The surface this nanobody covers on the iron-sulfur cluster repair protein YtfE, from Holophagaceae, is mostly helical. It combines a hydrophobic patch with a polar stretch rich in charged side chains and histidines. Every structure here is computed, and every gain or loss is likewise an estimate rather than a measurement.

Target sequence: MPIDTSSPIDQLATSSQAMTRHFCRLGIDVHAQGHLTLAEACGARGLVPEKVAQDLAALKPPVQRDWSQATTPELVHHIVHHHHAFTREELVRIQKLMDAGLAIPGPAQAMLIRLKVHFASLARDLVAHFQMEERNLFPAICAAENGSMTPISLSTPSEQARTISAEHQAAEELLHNIRLITADYEIAPGIEEHLRIIYLGLRNLEDDLHLHLFLENHILFPRALPA

Starting nanobody: EVQLVESGGGQVETGGSLRLSCQASGSIPRFHYMAWFRQRPGKEREFVATIFRNGYTLTYGSSVKGRFTISRDNAKSTVYLQMNSLKPEDTAVYYCYAKRYSTQSWGQGTQVTVSS

Predicted starting complex, target first:
């Protein structure tokens, strides 16, 4: 589908999370600049609008659906291949940006040093959390719906879901601390470019994680709980 | 500390409609999402509908999809639940909910009664 470079970027972002993710990686702040056309936002960043439009048109759109109607295998597949995959990729990308920014002497170093400590804790906890879900909890929920219980796990799906929900709360606390440290990801005038792109990335990661955790806590996990 | 106040509940006949409102004491976009839950007689509280911070990502419980619509008005700090084609099974106390990180805020609830 061709993308009209005269379209406002908030309209493009609203139609697809993939476009929102791409804008973030290009350093385009959809929150602050949503009223700008694609051409205007590209011009402000020194990007070629037609090239960006081609890249956007080539994105595979994520499936938009009401997940409360999805089967458990469909919902699990979506969570793993859309949300877990995105988060893993973003954690690596943001880590690389932090390391690159720290290699450059300048006014952003103190913030990057502080931010890296909290980000490392978040990244470690999220990766371990996804592994537990993918290897233990999600298979157990799918098996329980089919009337099967694997003898390998000693914990019931409901016990695992309670433990995982507590891990969700801990991850949210780490995200909250990062938002406090960054003053709500404020993009102040004159902000160093590495720091600005990291803030945009963290905002987008946070928003995705809240949708992701909602799907788990309120749609998927209730299917594992006894009546 | 955010206060949530529900209104618009009441008694209605099967097939009827009601519109619930939830007014927040603060700016709605500061929350990661706002939602409606309900507690039917003798049942645990259950999810009904959610509106996320972007204003257009919405989710619905399977029992209400196609009949209920969640929306918001940021200028009035208000979230709405339009309930159409009501059934006796929809009789419940409806609660407004807002989440920001680990912080959860609940309203006091508003009663909806659907008569045969």
């Amino acid at each position: 589908m061709p993308i009209d470079t005269s379209s406002p970027i908030d309209q493009l972002a609203t139609s697809s999370q993939a476009m929102t993710r791409h804008f973030c990686r290009l350093g385009i702040d959809v929150h602050a600049q949503g009223h700008l056309t694609l051409a205007e936002a590209c011009g402000a960043r020194g990007l070629v609008p037609e090239k960006v439009a081609q890249d956007l048109a080539a994105l595979k759109p994520p499936v938009q659906r009401d997940w409360s109607q999805a089967t458990t295998p469909e919902l699990v597949h979506h969570i793993v291949h859309h949300h877990h995959a995105f988060t893993r990729e973003e954690l690596v990308r943001i880590q690389k940006l932090m390391d690159a920014g720290l290699a450059i002497p300048g006014p952003a170093q103190a913030m990057l040093i502080r931010l890296k400590v909290h980000f490392a804790s978040l990244a470690r906890d999220l990766v371990a959390h996804f592994q537990m879900e993918e290897r233990n909890l999600f298979p157990a929920i799918c098996a329980a719906e089919n009337g099967s219980m694997t003898p390998i796990s000693l914990s019931t799906p409901s016990e695992q879901a309670r433990t995982i929900s507590a891990e969700h709360q801990a991850a949210e606390e780490l995200l909250h601390n990062i938002r406090l440290i960054t003053a709500d990801y404020e993009i102040a005038p004159g902000i160093e470019e590495h720091l600005r792109i990291i803030y945009l990335g963290l905002r987008n990661l946070e928003d995705d994680l809240h949708l992701h955790l909602f799907l788990e806590n309120h749609i998927l996990f209730p299917r594992a709980l006894p009546a | 500390e955010v206060q949530l106040v529900e209104s618009g509940g009441g008694q209605v006949e099967t097939g009827g409609s009601l519109r619930l409102s939830c007014q927040a004491s603060g700016s709605i976009p500061r929350f990661h999402y706002m939602a409606w839950f309900r507690q039917r007689p003798g049942k645990e509280r259950e999810f009904v509908a959610t509106i996320f911070r972007n204003g257009y990502t919405l989710t619905y419980g399977s029992s209400v999809k196609g009949r209920f619509t969640i929306s918001r008005d940021n200028a009035k700090s208000t979230v709405y639940l339009q309930m159409n084609s009501l059934k006796p099974e929809d009789t419940a106390v409806y609660y407004c909910y807002a989440k920001r990180y680990s912080t959860q805020s609940w309203g006091q609830g508003t009663q909806v009664t659907v008569s045969s």

Numbering runs sequentially along each chain, without an antibody scheme. At the start, the binder's CDR2 and nearby residues cover target L211 and F214, while CDR3 lies against the polar stretch around target E172, R179 and E206. This design is the current lead until a variant outranks it.

The first variant combines R to V at position 53 with S to A at position 102, and it ranks much lower. In the lead, binder R53 forms salt bridges with target E206 and D207, and S102 hydrogen bonds to the backbone of target Q169. Neither new side chain can make such bonds, a plausible cost, though the variant has no reliable modelled arrangement to inspect.

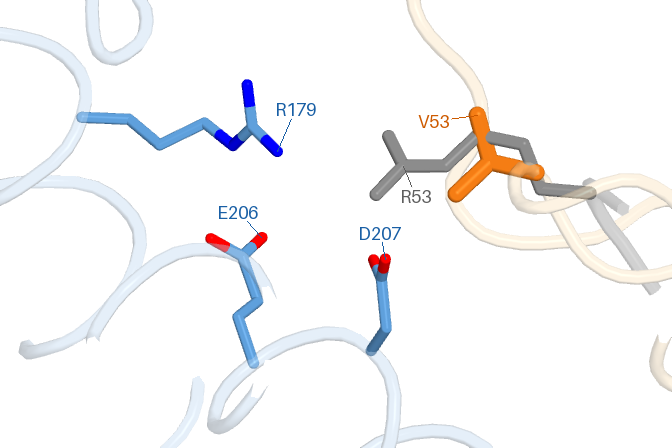
R to V at position 53, with the old side chain gray, the new one orange, and target R179, E206 and D207 blue. Throughout, dashed lines are the polar contacts of just the one model drawn; only those that persist from model to model count as bonds in the text.

Pairing F to M at position 52 with Y to W at position 101 is predicted to impair binding severely. Binder F52 rests against target L211 and F214, while Y101 hydrogen bonds to target R179 and E206. Methionine gives up a ring and tryptophan a hydroxyl. The new contacts are uncertain, and either loss could matter.

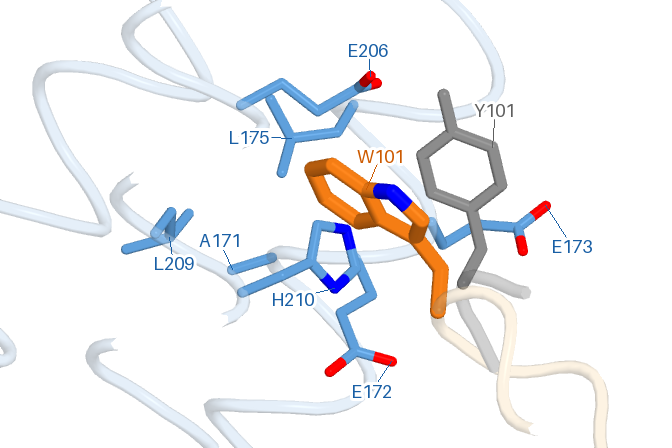
Y to W at position 101, overlaid on the earlier pose, near target E172, L175, E206 and H210.

H to W at position 32 with T to G at position 50 is expected to hurt badly. Binder H32 hydrogen bonds to target H210, and T50 touches target F214. Tryptophan may crowd the first site while glycine leaves a gap at the second, but the complex is too uncertain to tell.

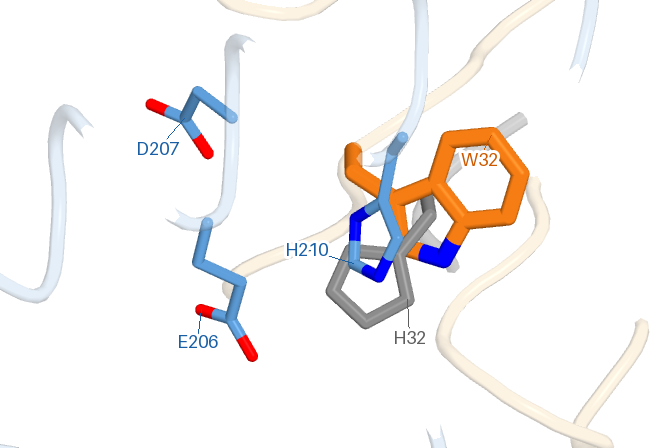
H to W at position 32, beside target E206, D207 and H210.

On its own, Y to D at position 56 ranks lower. The binder's tyrosine lies against target T14, and with aspartate there is no dependable placement. A short, charged side chain probably covers that threonine poorly and is costly to shield from water.

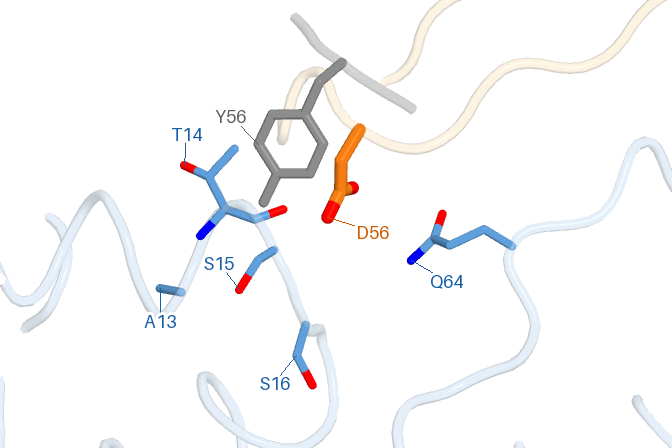
Y to D at position 56, near target A13, T14 and S15.

The variant with F to I at position 52 and Y to F at position 56 ranks far below the current lead. Both new residues are hydrophobic, yet no convincing complex emerges. Branched isoleucine may fit target L211 and F214 less well than a flat ring, although the hydroxyl lost near target T14 could also contribute.

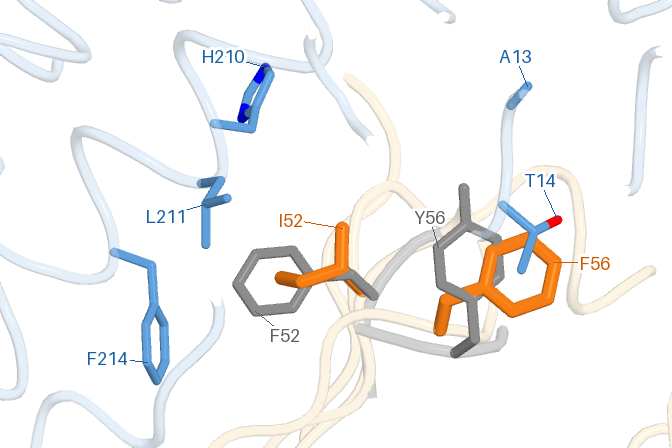
F to I at position 52 and Y to F at position 56, overlaid on the earlier pose, with target T14, L211 and F214.

Changing F to Q at position 52 and R to Q at position 53 is predicted to impair binding greatly. This removes both the ring on the hydrophobic patch and the charge facing target E206 and D207. Neutral, polar glutamine presumably substitutes for neither, and where this binder would sit is unresolved.

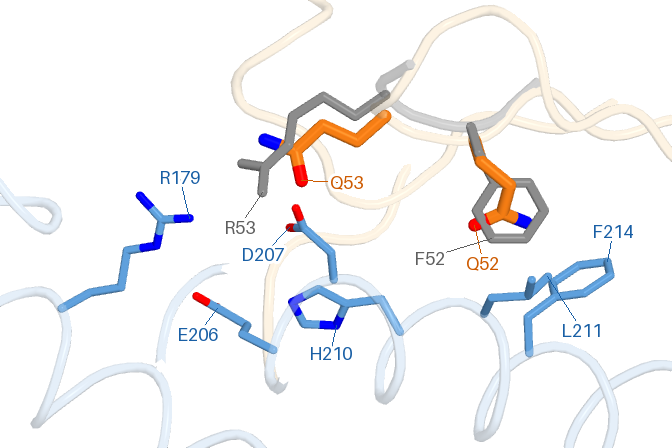
F to Q at position 52 and R to Q at position 53, with target E206, D207, L211 and F214.

Y to H at position 56 with S to L at position 102 is expected to help. Binder H56 keeps the contact with target T14. L102 trades serine's hydrogen bonds for packing against target Q169 and E172, whose side chains have nonpolar carbons beneath their polar tips. That may explain the gain, though neither mutation is tested alone. Both pass into the current lead.

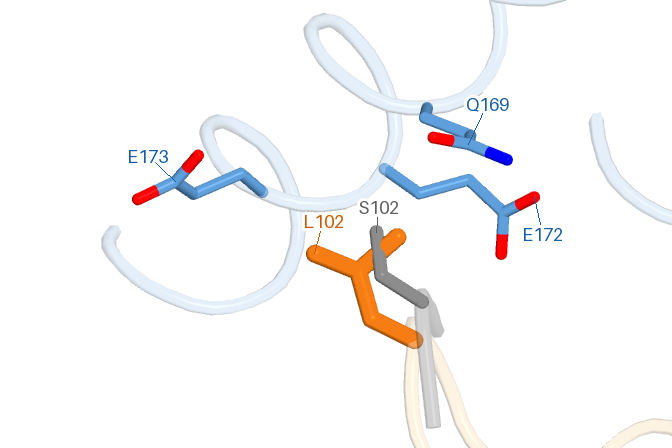
S to L at position 102, beside target Q169, E172 and E173.

Next, T to Q at position 50 with Y to F at position 101 ranks much lower. Phenylalanine lacks the hydroxyl that lets binder Y101 hydrogen bond within the site lined by target R179 and E206, and glutamine may be too long beside target F214. Without a trustworthy structure, both remain suspects.

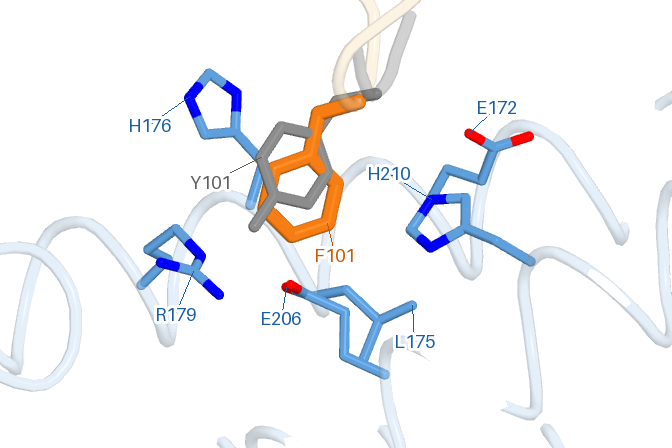
Y to F at position 101, overlaid on the earlier pose, with target L175, R179 and E206.

The single mutation R to Y at position 100 is predicted to improve binding. Binder R100 makes a salt bridge with target D184 but also sits near the positive target R179. Tyrosine only grazes target H176 and R179, so relief of repulsion seems a likelier explanation than new packing. Farther away, target D66 gains a backbone hydrogen bond from binder Y60 and a salt bridge with binder K65. Y100 is carried forward.

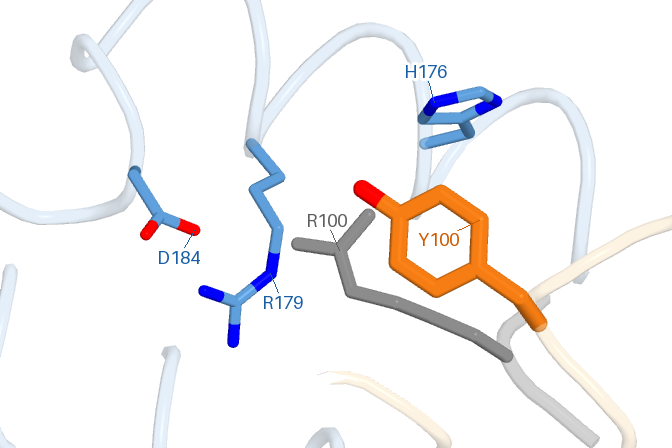
R to Y at position 100, with target H176, R179 and D184.

T to R at position 57 is expected to hurt considerably. Binder T57 sits against target L211, whereas arginine contacts target H31 and the whole nanobody shifts. Binder H32 loses its contact with target E206, T59 with F214, and Y60 with D66. The long, charged side chain apparently cannot be accommodated where threonine fits.

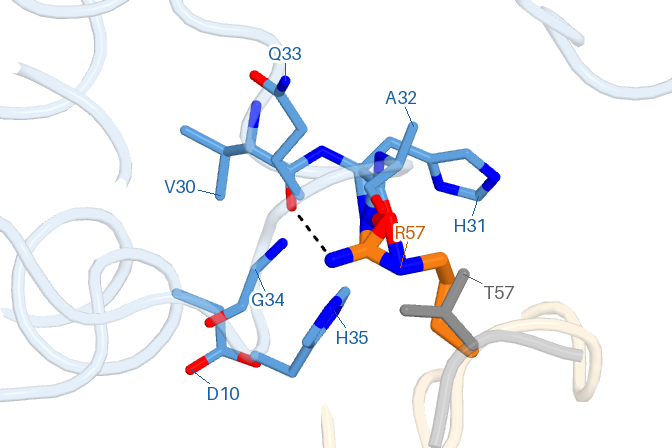
T to R at position 57, with the old binder overlaid on the new pose, near target V30, H31 and A32.

Combining Y to L at position 33 with L to G at position 102 ranks far lower. Binder L33 still meets target F214, but G102 barely reaches target Q169 and E172, where leucine covers both and E173. Despite some new contacts elsewhere, the salt bridge from binder R53 to target D207 also disappears. Lost packing and a more flexible CDR3 are plausible causes, but position 33 may share the blame.

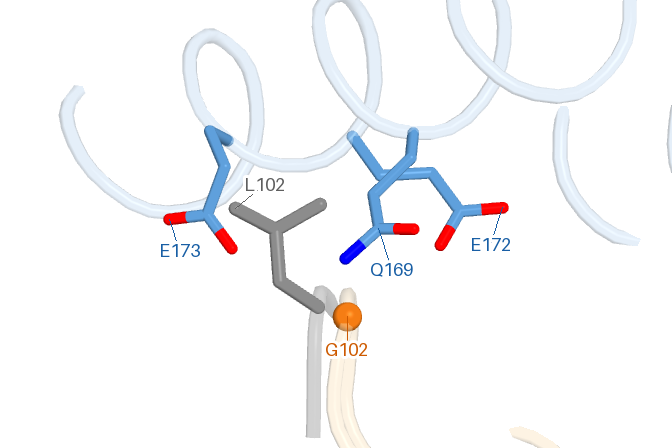
L to G at position 102, beside target Q169, E172 and E173.

Y to H at position 101 is predicted to impair binding sharply. The binder's tyrosine nestles among target L175, H176, R179, E206 and H210. Histidine retains only its packing and hydrogen bond with R179. Since this mutation comes alone, it is good evidence that the site favors tyrosine's size and its reach to E206.

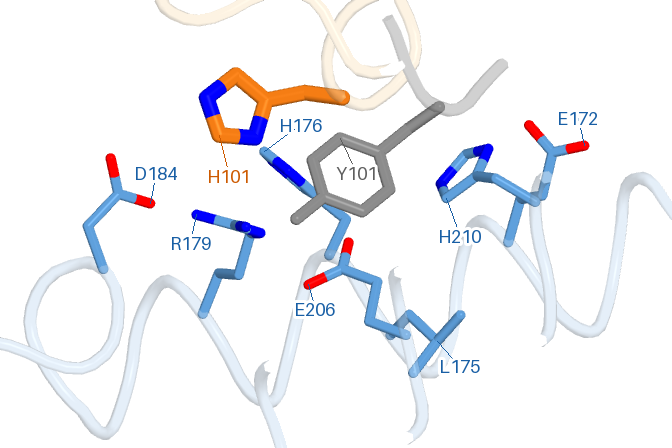
Y to H at position 101, among target L175, H176, R179, E206 and H210.

With Y to W at position 33 and Y to K at position 100, the design ranks much lower. Binder W33 keeps target F214 and adds H218, but binder F37 loses its own contact with H218, so the larger ring may simply displace a neighbor. K100 finds no stable partner and returns a positive charge to the vicinity of target R179, another possible cost.

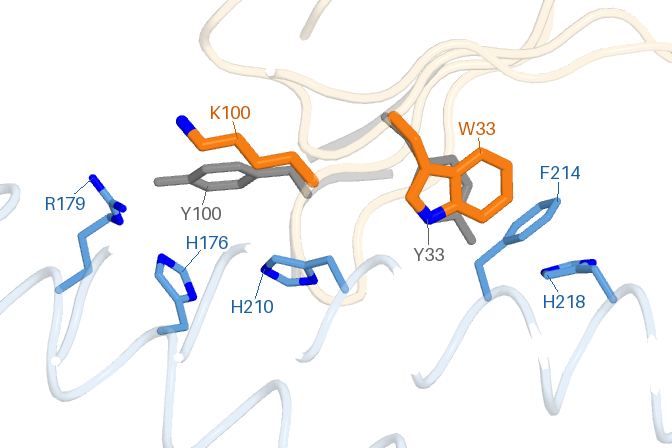
Y to W at position 33 and Y to K at position 100, with target R179, F214 and H218.

T to H at position 50 plus F to Y at position 52 is expected to hurt a great deal. Both original binder residues touch target F214, and both replacements add bulk and polar atoms. They may overcrowd the patch, though the variant cannot be placed reliably.

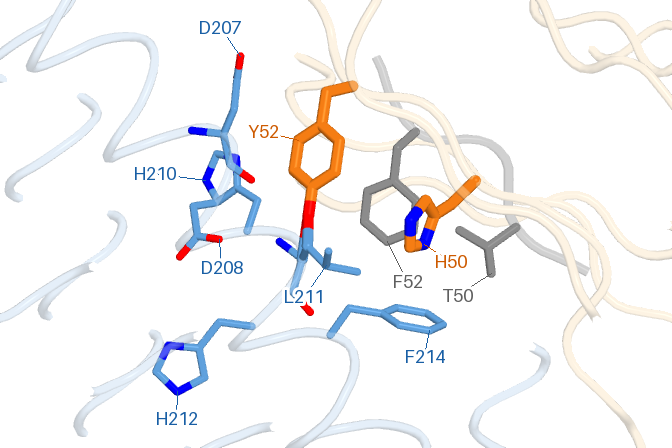
T to H at position 50 and F to Y at position 52, near target H210, L211 and F214.

By itself, F to E at position 52 ranks far lower. The ring covering target L211 and F214 becomes a carboxylate, and no well-defined complex results. A negative charge likely suits neither those hydrophobic residues nor nearby target D207.

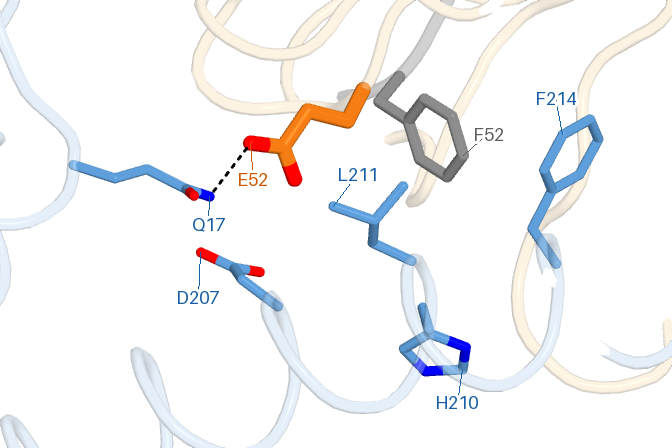
F to E at position 52, with target D207, L211 and F214.

P to S at position 29 with T to I at position 59 is predicted to improve binding. Neither residue at binder position 29 makes a lasting target contact. I59 touches target F214 as threonine does, but offers a larger, entirely nonpolar surface. At target D66, binder K65 gains packing while Y60 loses its hydrogen bond. Better coverage of F214 is a reasonable guess, although S29 could act through the shape of CDR1. Both mutations are kept.

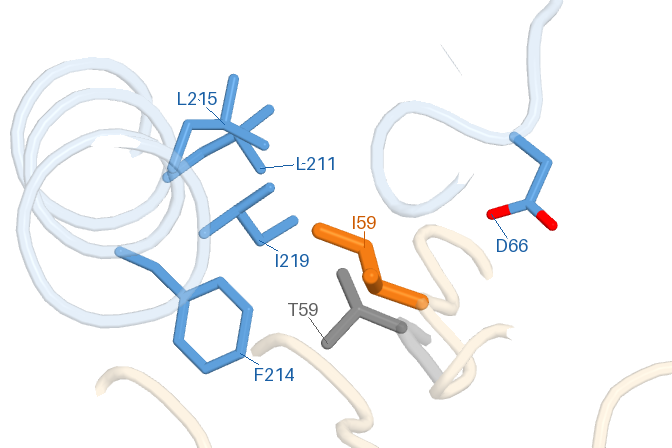
T to I at position 59, near target D66, L211, F214 and L215.

That variant is the best overall and ranks far higher than the start, carrying S29, H56, I59, Y100 and L102 in a confidently modelled complex.

Final nanobody: EVQLVESGGGQVETGGSLRLSCQASGSISRFHYMAWFRQRPGKEREFVATIFRNGHTLIYGSSVKGRFTISRDNAKSTVYLQMNSLKPEDTAVYYCYAKYYLTQSWGQGTQVTVSS

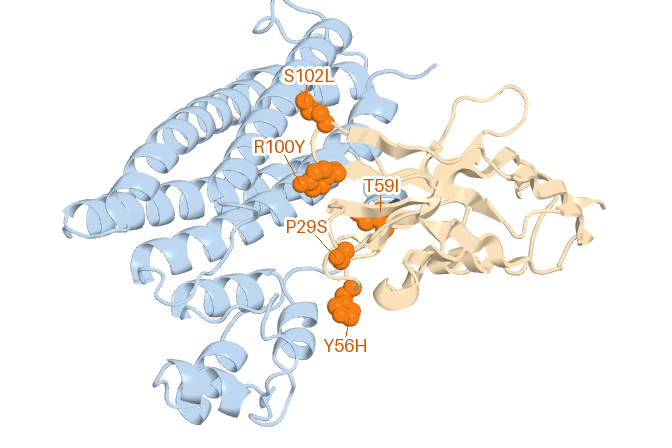
The final complex, with the target pale blue, the binder pale orange, and side chains that differ from the start as orange spheres.

For this target, the predictions favor close hydrophobic coverage of L211 and F214. The binder supplies it with phenylalanine at 52, supported by Y33, F47 and I59, with compact threonines at 50 and 57. On the polar stretch, they favor tyrosine at binder position 101, linking target R179 and E206. The best design also has leucine at 102, a neutral residue at 100 and a ring at 56, and it retains salt bridges from binder R53, K65 and K99 to target D207, D66 and E172, respectively.

The clearest things to avoid in the binder, by these predictions, are acids at 52 or 56, arginine at 57 and a smaller ring at 101. The preferences at 32, 33, 50, 53, 59 and 102 are more tentative, because each rests on paired mutations.